# Editing an antibody Fv against Pcc1

The target is the transcription factor Pcc1 from a Candidatus Aenigmatarchaeota archaeon.

Target sequence: MHEATLILKCSRPELVKQSLEPDIKNDETVETVLNVKNDVLEIVIKSKKLNYLKAVINSYISTVNMLEEVDKIG

Starting Fv, numbered sequentially along each chain: VH: DVQLQESGPSLVKPSQTLSLTCSVTGDPDTVLGVSWIRKFPGNRLEYMGYVDYDGDTYYNPSLKSRISITRDTSKNQYYLDLNSVTTEDTATYYCANQFEIYWGQGTLVTVSA VL: DIVLTQSPATLSVTPGNSVSLSCRASQSVGHLVHWYQQKSHESPRLLIKAAELKLSGIPSRFSGSGSGTDFTLSINSVETEDFGMYFCQQAKQKPKTFGGGTKLEIK

Computed backbone of the complex, before any changes:
Amino acid sequence: MHEATLILKCSRPELVKQSLEPDIKNDETVETVLNVKNDVLEIVIKSKKLNYLKAVINSYISTVNMLEEVDKIG
Amino acid sequence: DVQLQESGPSLVKPSQTLSLTCSVTGDPDTVLGVSWIRKFPGNRLEYMGYVDYDGDTYYNPSLKSRISITRDTSKNQYYLDLNSVTTEDTATYYCANQFEIYWGQGTLVTVSA
Amino acid sequence: DIVLTQSPATLSVTPGNSVSLSCRASQSVGHLVHWYQQKSHESPRLLIKAAELKLSGIPSRFSGSGSGTDFTLSINSVETEDFGMYFCQQAKQKPKTFGGGTKLEIK
Repeated sequence: MHEATLILKCSRPELVKQSLEPDIKNDETVETVLNVKNDVLEIVIKSKKLNYLKAVINSYISTVNMLEEVDKIG
Repeated sequence: DVQLQESGPSLVKPSQTLSLTCSVTGDPDTVLGVSWIRKFPGNRLEYMGYVDYDGDTYYNPSLKSRISITRDTSKNQYYLDLNSVTTEDTATYYCANQFEIYWGQGTLVTVSA
Repeated sequence: DIVLTQSPATLSVTPGNSVSLSCRASQSVGHLVHWYQQKSHESPRLLIKAAELKLSGIPSRFSGSGSGTDFTLSINSVETEDFGMYFCQQAKQKPKTFGGGTKLEIK
């Protein structure tokens, strides 16, 4: 199993989590779990296939960016 | 940016199969799966189903014996087949990403003799 | 299926005035109502997820509230570009279902 953990700062991480969870699919191939810690959304992704892991990472980063303001100064 | 676009026939005869394609361009890696939604005359929206990135599907029970949603990963294309159509299947058909943030423009399909 | 009832069916408003659109669910959906705007000849545009989470780029005059069975979309100081259809959608239970819509039109 390949694994990635995304740590994303969110102003309203619980609402972001609630908005995404109904559309999360978990199976033998891919598992995604969302956790909230203070002002951080943690996304833990496990996948049997590395290309699936990459796709899920990219999808969640893009989606959270649409749901939160992004710091324009790096 | 990601773009979704529906294509297919605008006119289908009753009892035939309606077949549509959703093409994903721009940044297809951000699209893990596609949902199909239709809007009937009179502004009623219906969620039809989805296919995800590993080919697993969900179909609205109202359509379950007639609907098939598939994908071709090499083409970044997703397909809707609706069998045995009637005039009641006349609608604008949309594809949207997994989170329903990115939508296609929609395509009107008329079922008429 | 969870039925969503939107009211009123039509809202006539003079630009600059504020409005509230109602969406009621036949059973509790927690916070899982999304709001869409659809203008003529356009696809639906997601405004709000999970009752109150506004998407990037949505004007500040839009806000959402509610939980359980009763949900509201508020538009403060309606602008001419806001006229069109508004749909609520529940995402708690499959199949996802939509309300019948509220048409916002110029008075």

All structures here are computed, and the effect of each edit is inferred from those predictions rather than measured.

## Heavy-chain D52E/Y53F, light-chain K49Y/A50M

The bottom line on D52E/Y53F with K49Y/A50M is much poorer predicted binding. In the parent sequence, heavy-chain Asp52 grazes target Lys25, and heavy-chain Tyr53 rests on target Val30 and Tyr52. Light-chain Lys49 and Ala50 both meet target Ser19, the lysine hydrogen-bonding to its backbone. Larger residues may crowd that spot, but the mutant has no reliable pose to inspect.

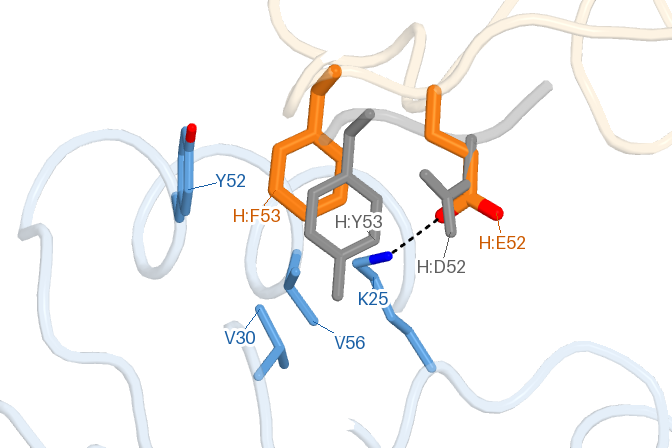
Heavy-chain Y53F and D52E near target Lys25, Val30 and Tyr52, with old side chains gray, new ones orange and target residues blue. Dashes in these pictures mark polar contacts in a single prediction; some don't hold up in repeat predictions, and the text doesn't count them.

## Heavy-chain T30D/Y102W, light-chain L53F/S56T

With T30D/Y102W and L53F/S56T, predicted binding weakens. Heavy-chain Thr30 normally meets target Ser59 and Ser62, while heavy-chain Tyr102 is peripheral. Light-chain Leu53 sits on a hydrophobic patch of target Leu15, Val16 and Leu67, and light-chain Ser56 pairs its backbone with target Met66. The mutant cannot be placed confidently, so the cause stays open.

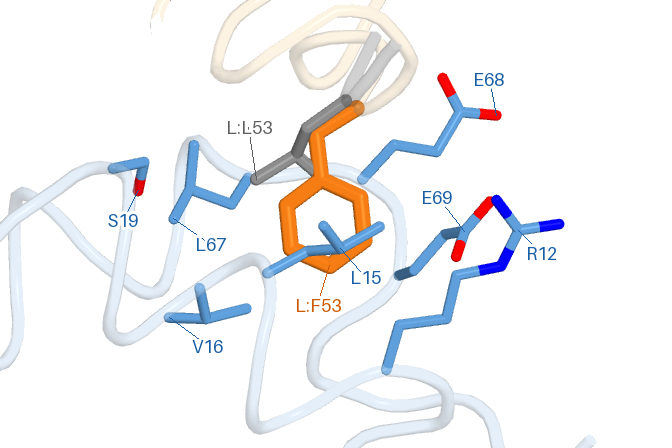
Light-chain L53F beside target Leu15, Val16 and Leu67.

## Light-chain E52V/L53T

E52V/L53T may render the binder less potent than the parent sequence, by prediction. Both original CDR-L2 residues lean on target Leu15. Threonine is shorter and more polar than leucine and plausibly covers the hydrophobic patch less well, though again there is no trustworthy pose.

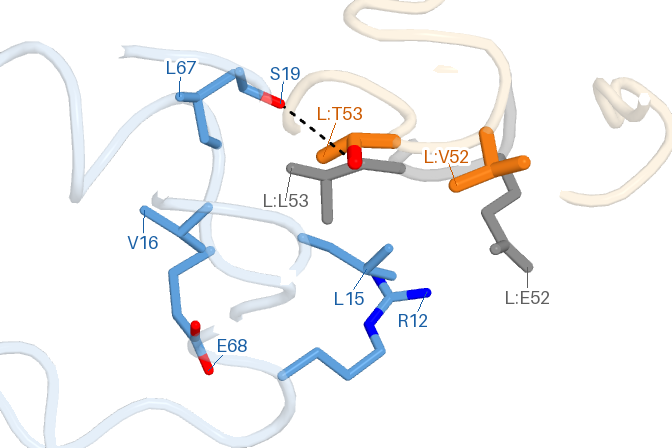
Light-chain L53T and E52V near target Arg12, Leu15, Val16 and Leu67.

## Heavy-chain D52Q, light-chain L55F/K96R

All told, the mutant with D52Q and L55F/K96R is predicted to bind about as well as before. Heavy-chain Gln52 now lies against target Lys25, light-chain Phe55 adds target Met66 to its Leu67 contact, and light-chain Arg96 keeps the salt bridge to target Asp23. Heavy-chain Phe99, however, leaves target Leu20, so gains and losses may cancel. The parent sequence stays.

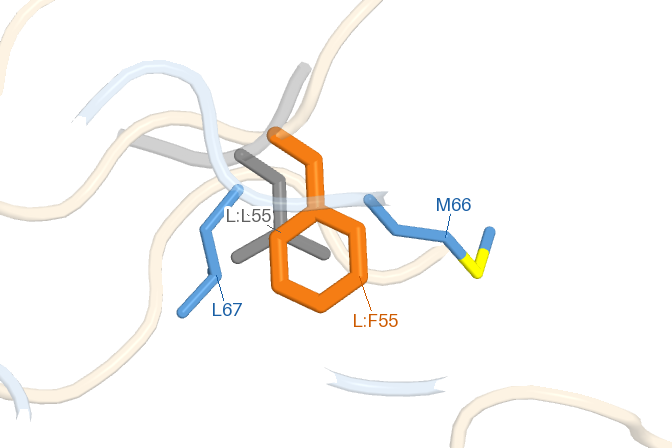
Light-chain L55F beside target Met66 and Leu67.

## Heavy-chain D54K, light-chain A50E

The sequence containing D54K and A50E is expected to bind more loosely. Heavy-chain Lys54 turns a repulsion with target Asp27 into a salt bridge, and light-chain Glu50 reaches target Gln18 as well as Ser19. Yet light-chain Leu53 and Leu55 come off target Val16 and Leu67, respectively. An exposed salt bridge may be poor compensation for lost hydrophobic packing.

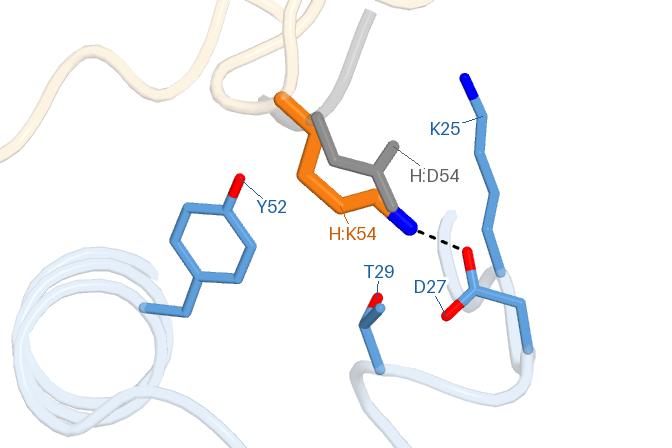
Heavy-chain D54K near target Asp27 and Tyr52.

## Heavy-chain D29Y/Y53L/Q98H, light-chain L53W

For D29Y/Y53L/Q98H with L53W, the bottom line is far poorer predicted binding. Heavy-chain Asp29 is marginal, but the other edits replace working residues: heavy-chain Tyr53 on target Val30 and Tyr52, heavy-chain Gln98 bonded to the target Asp23 backbone, and light-chain Leu53 on its patch. Tryptophan may be too bulky there, although no dependable pose emerges to show it.

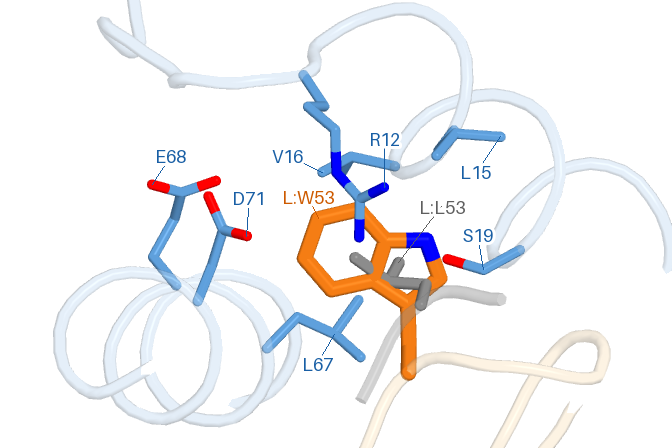
Light-chain L53W near target Leu15, Val16 and Leu67.

## Light-chain K49R/A91D

With K49R/A91D, predicted binding holds steady. Light-chain Arg49, a framework residue, keeps the lysine's contacts and adds a salt bridge to target Asp23. Light-chain Asp91, replacing an alanine that skims target Pro22, puts a negative charge near that same aspartate. The effects may offset each other, and neither edit is kept.

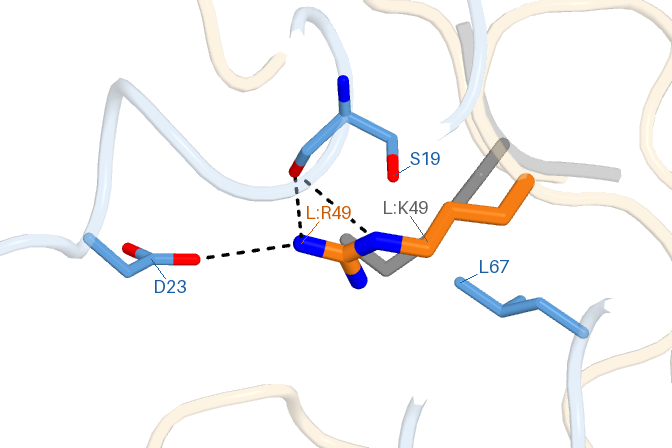
Light-chain K49R with target Ser19, Asp23 and Leu67.

## Heavy-chain D52Q/D54G, light-chain S56G

D52Q/D54G with S56G may make the binder more potent, according to the prediction. Heavy-chain Gln52 settles against target Lys25, and heavy-chain Gly54 removes a carboxylate from beside target Asp27. Light-chain Gly56 gives up packing on target Met66 but keeps the backbone hydrogen bond, and light-chain Lys49 gains a salt bridge to target Asp23. Relief of repulsion is a plausible contributor. This mutant becomes the parent sequence.

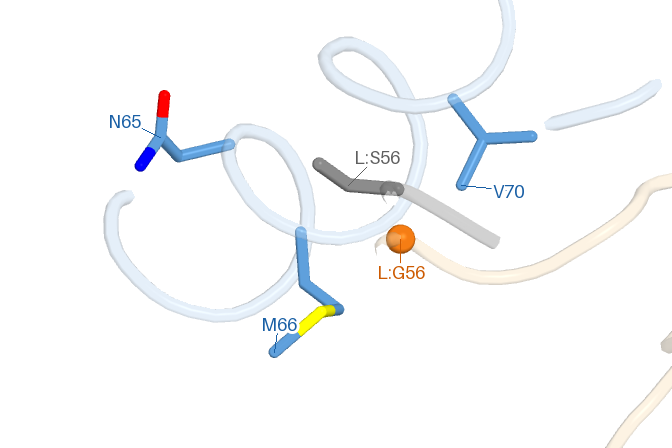
Light-chain S56G near target Asn65, Met66 and Val70.

## Heavy-chain T30Y/Q52E, light-chain K54Y/K96Y

All told, the mutant with T30Y/Q52E and K54Y/K96Y binds far more weakly in the model. Heavy-chain Tyr30 reaches target Ser62 but loses the backbone bond to target Ser59, and heavy-chain Glu52 brings negative charge near target Asp27. Light-chain Tyr96 trades the salt bridge with target Asp23 for a bond to the target's Pro22 backbone. These changes probably outweigh the backbone bond that light-chain Tyr54 gains with target Glu68.

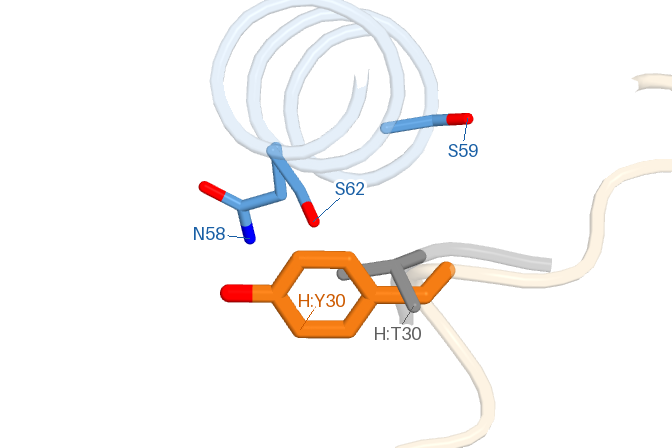
Heavy-chain T30Y beside target Asn58, Ser59 and Ser62.

## Heavy-chain D56S/Q98Y

The sequence containing D56S/Q98Y is predicted to bind more tightly. Heavy-chain Ser56 hydrogen-bonds to target Asp27, which the old aspartate faced with like charge. In CDR-H3, Tyr98 lies along target Asp23 and Lys25 and bonds to both backbones, where glutamine bonded only to that of Asp23. Either edit could explain the gain, and both are carried forward.

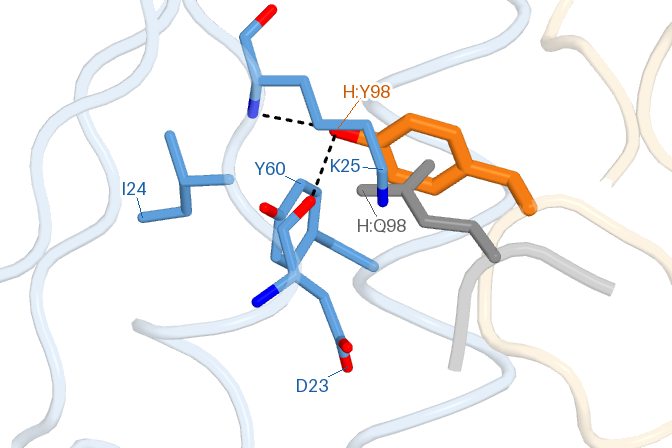
Heavy-chain Q98Y with target Asp23, Ile24, Lys25 and Tyr60.

## Heavy-chain D29G/V31L/L32P, light-chain K96R

The bottom line on D29G/V31L/L32P with K96R is improved predicted binding. In CDR-H1, Gly29 makes no lasting contact and Leu31 gives up valine's packing on target Tyr52. Heavy-chain Pro32 covers target Ala55, Val56 and Ser59 as leucine did, and heavy-chain Thr30 now meets that alanine too. Light-chain Arg96 keeps its salt bridge to target Asp23 and adds a bond to the target's Pro22 backbone. Proline may help by stiffening the loop, which contacts alone cannot show. All these edits join the parent sequence.

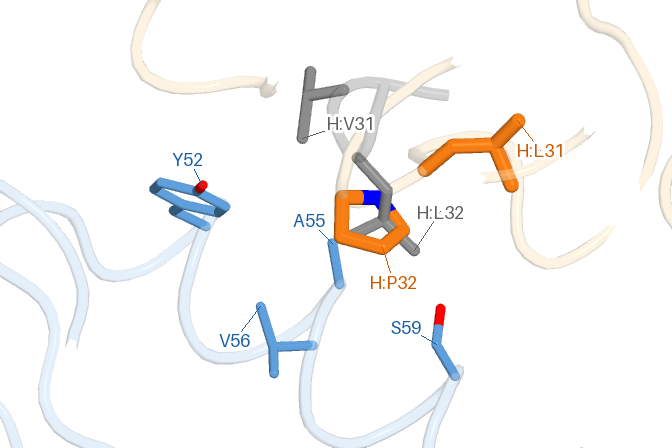
Heavy-chain L32P and V31L against target Tyr52, Ala55, Val56 and Ser59.

## Heavy-chain P32L/Q52D, light-chain R96K

With P32L/Q52D and R96K, all returns to starting residues, predicted binding weakens sharply. Heavy-chain Leu32 now holds only target Ser59. Heavy-chain Asp52 forfeits glutamine's hydrogen bonds to target Lys25, Asp27 and Tyr52 and sets like charge against Asp27. Light-chain Lys96 keeps just the salt bridge. Residues that served in the starting design seem to fit poorly once their neighbors have changed.

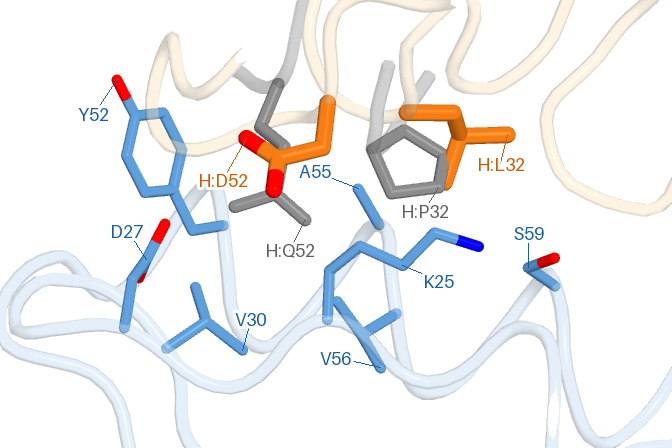
Heavy-chain Q52D and P32L near target Lys25, Asp27, Tyr52, Ala55, Val56 and Ser59.

## Heavy-chain P32N, light-chain K54R

P32N with K54R may leave the binder much less potent, as modelled. Heavy-chain Asn32 only skims the helix face that proline covered, and heavy-chain Thr30 loses target Ala55. Light-chain Arg54, previously a peripheral lysine, picks up target Val70. I suspect the asparagine, since a polar amide is a poor partner for target Ala55 and Val56.

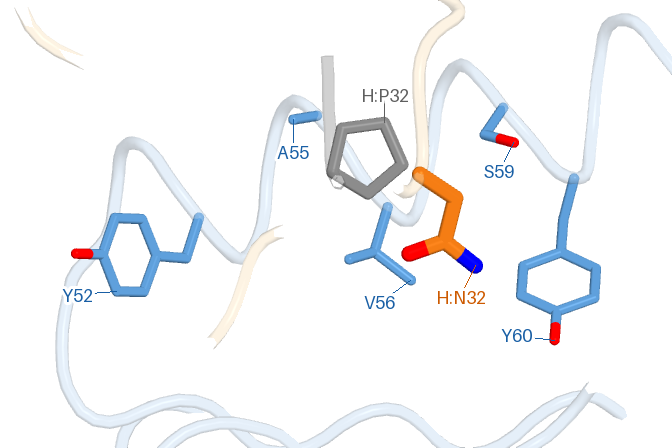
Heavy-chain P32N near target Ala55, Val56, Ser59 and Tyr60.

## Heavy-chain Y50R, light-chain L53R

All told, the mutant with Y50R and L53R is expected to bind much more weakly. Heavy-chain Arg50 still lies on target Lys25, though it is now a cation against a cation. Light-chain Arg53 keeps target Leu15, abandons Val16 and Leu67, and approaches the like charge of target Arg12. Uncovering the hydrophobic patch while adding repulsion could well account for the loss.

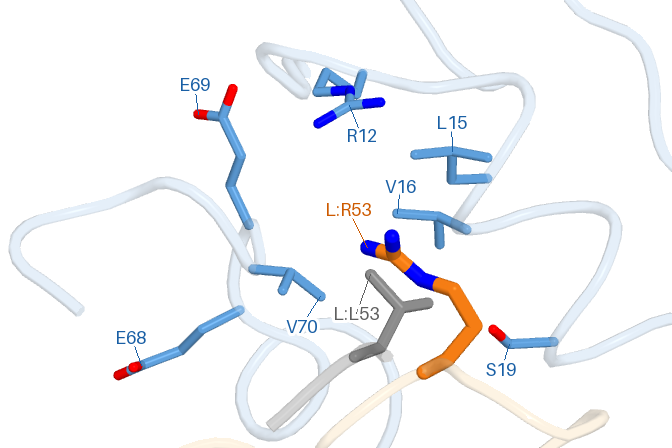
Light-chain L53R near target Arg12, Leu15 and Val16.

## Heavy-chain P28L/G54W/I101L, light-chain R96N

The sequence containing P28L/G54W/I101L and R96N binds far more loosely in the prediction. Heavy-chain Trp54 looks attractive, bonding to target Asp27 and spreading over Thr29, Val30, Tyr52 and Val56, and heavy-chain Leu101 keeps target Thr63 and Met66. But heavy-chain Leu28 slips off target Asn58, and light-chain Asn96 has no stable contact at all. Losing the salt bridge to target Asp23 may cost more than the tryptophan earns.

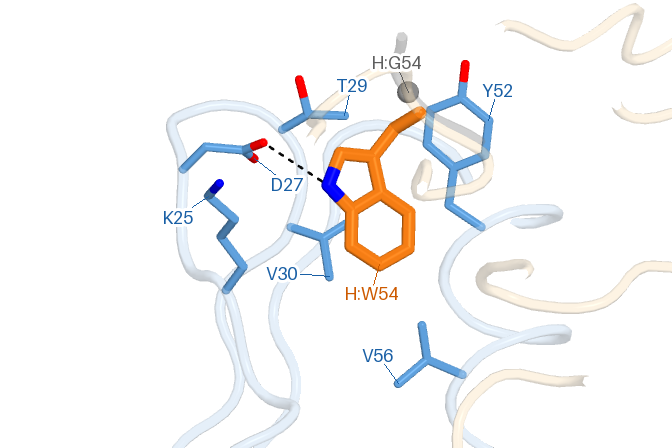
Heavy-chain G54W among target Asp27, Thr29, Val30, Tyr52 and Val56.

## Heavy-chain G54S, light-chain H31W/L53V/R96F

For G54S with H31W/L53V/R96F, the bottom line is poorer predicted binding. Heavy-chain Ser54 gains a hydrogen bond to target Asp27, and light-chain Trp31 rests on target Gln18. Light-chain Val53, however, touches target Leu15 and Ser19 without reaching Val16 or Leu67, and light-chain Phe96 finds no partner. New peripheral contacts apparently cannot replace the patch and the salt bridge.

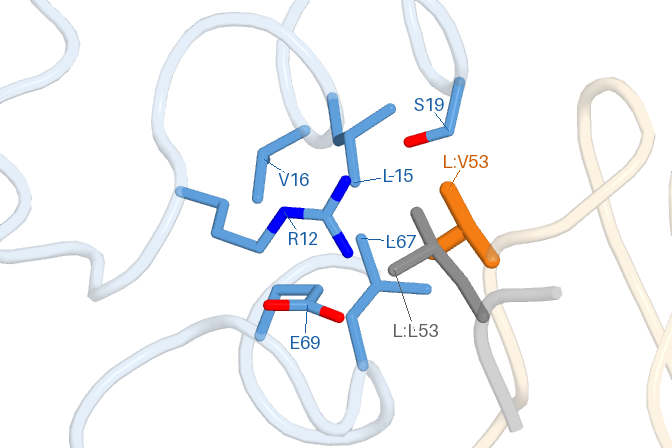
Light-chain L53V near target Leu15, Val16, Ser19 and Leu67.

## Light-chain H31R/L55F

With H31R/L55F, predicted binding improves. Light-chain Arg31, like the histidine, only brushes the target. Light-chain Phe55 exchanges target Met66 for Ser19 and Thr63 while keeping Leu67, so its ring spans two helices. Heavy-chain Tyr98 also gains a backbone bond to target Lys25. L55F appeared earlier in a neutral mutant, where it lay differently, so any benefit may depend on its surroundings. Both edits are kept.

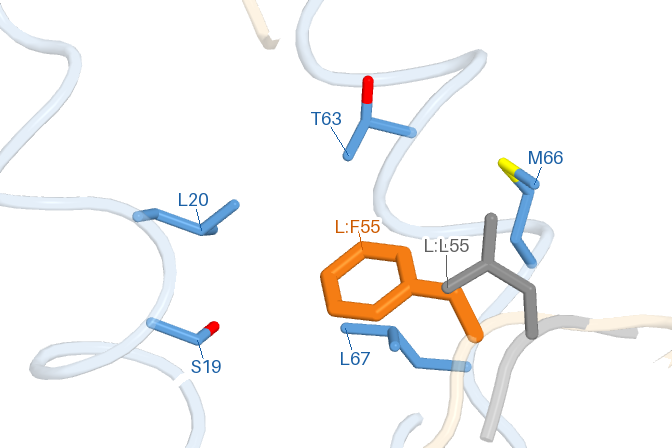
Light-chain L55F among target Ser19, Thr63, Met66 and Leu67.

## Heavy-chain P32A/S56R/F99Y

P32A/S56R/F99Y may render the binder far less potent than the parent sequence, by prediction. Heavy-chain Ala32 hardly reaches target Ser59, and heavy-chain Arg56 loses serine's hydrogen bond to target Asp27 without forming a salt bridge. Heavy-chain Tyr99 keeps target Asp23 and Ser59 but loses Leu20, Tyr60 and Thr63, suggesting little room for its hydroxyl.

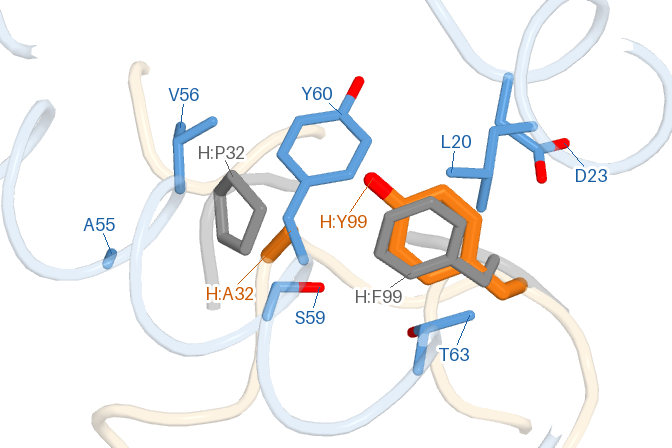
Heavy-chain F99Y and P32A near target Leu20, Asp23, Val56, Ser59, Tyr60 and Thr63.

## The resulting Fv and what Pcc1 favors

The best design carries heavy-chain D29G/V31L/L32P/D52Q/D54G/D56S/Q98Y and light-chain H31R/L55F/S56G/K96R. It is predicted to bind far better than the start, with a confidently modelled interface.

Final sequence: VH: DVQLQESGPSLVKPSQTLSLTCSVTGDPGTLPGVSWIRKFPGNRLEYMGYVQYGGSTYYNPSLKSRISITRDTSKNQYYLDLNSVTTEDTATYYCANYFEIYWGQGTLVTVSA VL: DIVLTQSPATLSVTPGNSVSLSCRASQSVGRLVHWYQQKSHESPRLLIKAAELKFGGIPSRFSGSGSGTDFTLSINSVETEDFGMYFCQQAKQKPRTFGGGTKLEIK

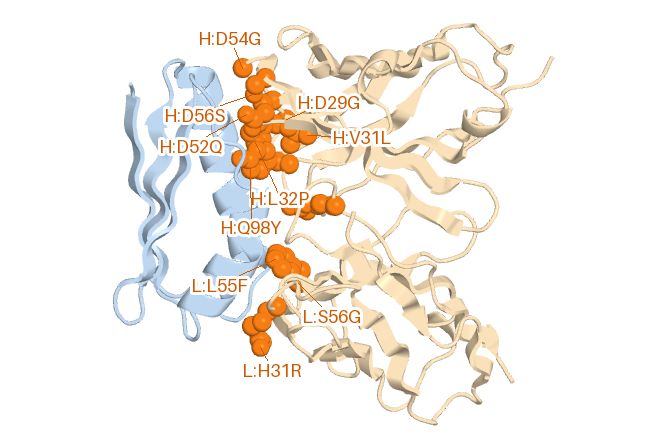
The whole final complex, with the target pale blue, the binder pale orange and side chains that differ from the start as orange spheres.

Because the edits came in groups, individual preferences remain inferences. On the target's helices, the predictions favor closely fitted nonpolar side chains: heavy-chain Pro32 on target Ala55 and Val56, heavy-chain Phe99 against target Leu20, Tyr60 and Thr63, and light-chain Leu53 and Phe55 around target Leu67. Every mutant replacing light-chain Leu53, or heavy-chain Pro32 once installed, fares worse.

The target's two aspartates seem to want different partners. Target Asp23 is best met by positive charge, from light-chain Lys49 and Arg96, with heavy-chain Tyr98 bonding to its backbone. Target Asp27 is best met by neutral hydrogen-bonding groups, heavy-chain Gln52 and Ser56, with glycine at heavy-chain position 54.

The predictions disfavor acids near target Asp27, an uncharged residue at light-chain position 96, and any new contact bought at the expense of the hydrophobic packing.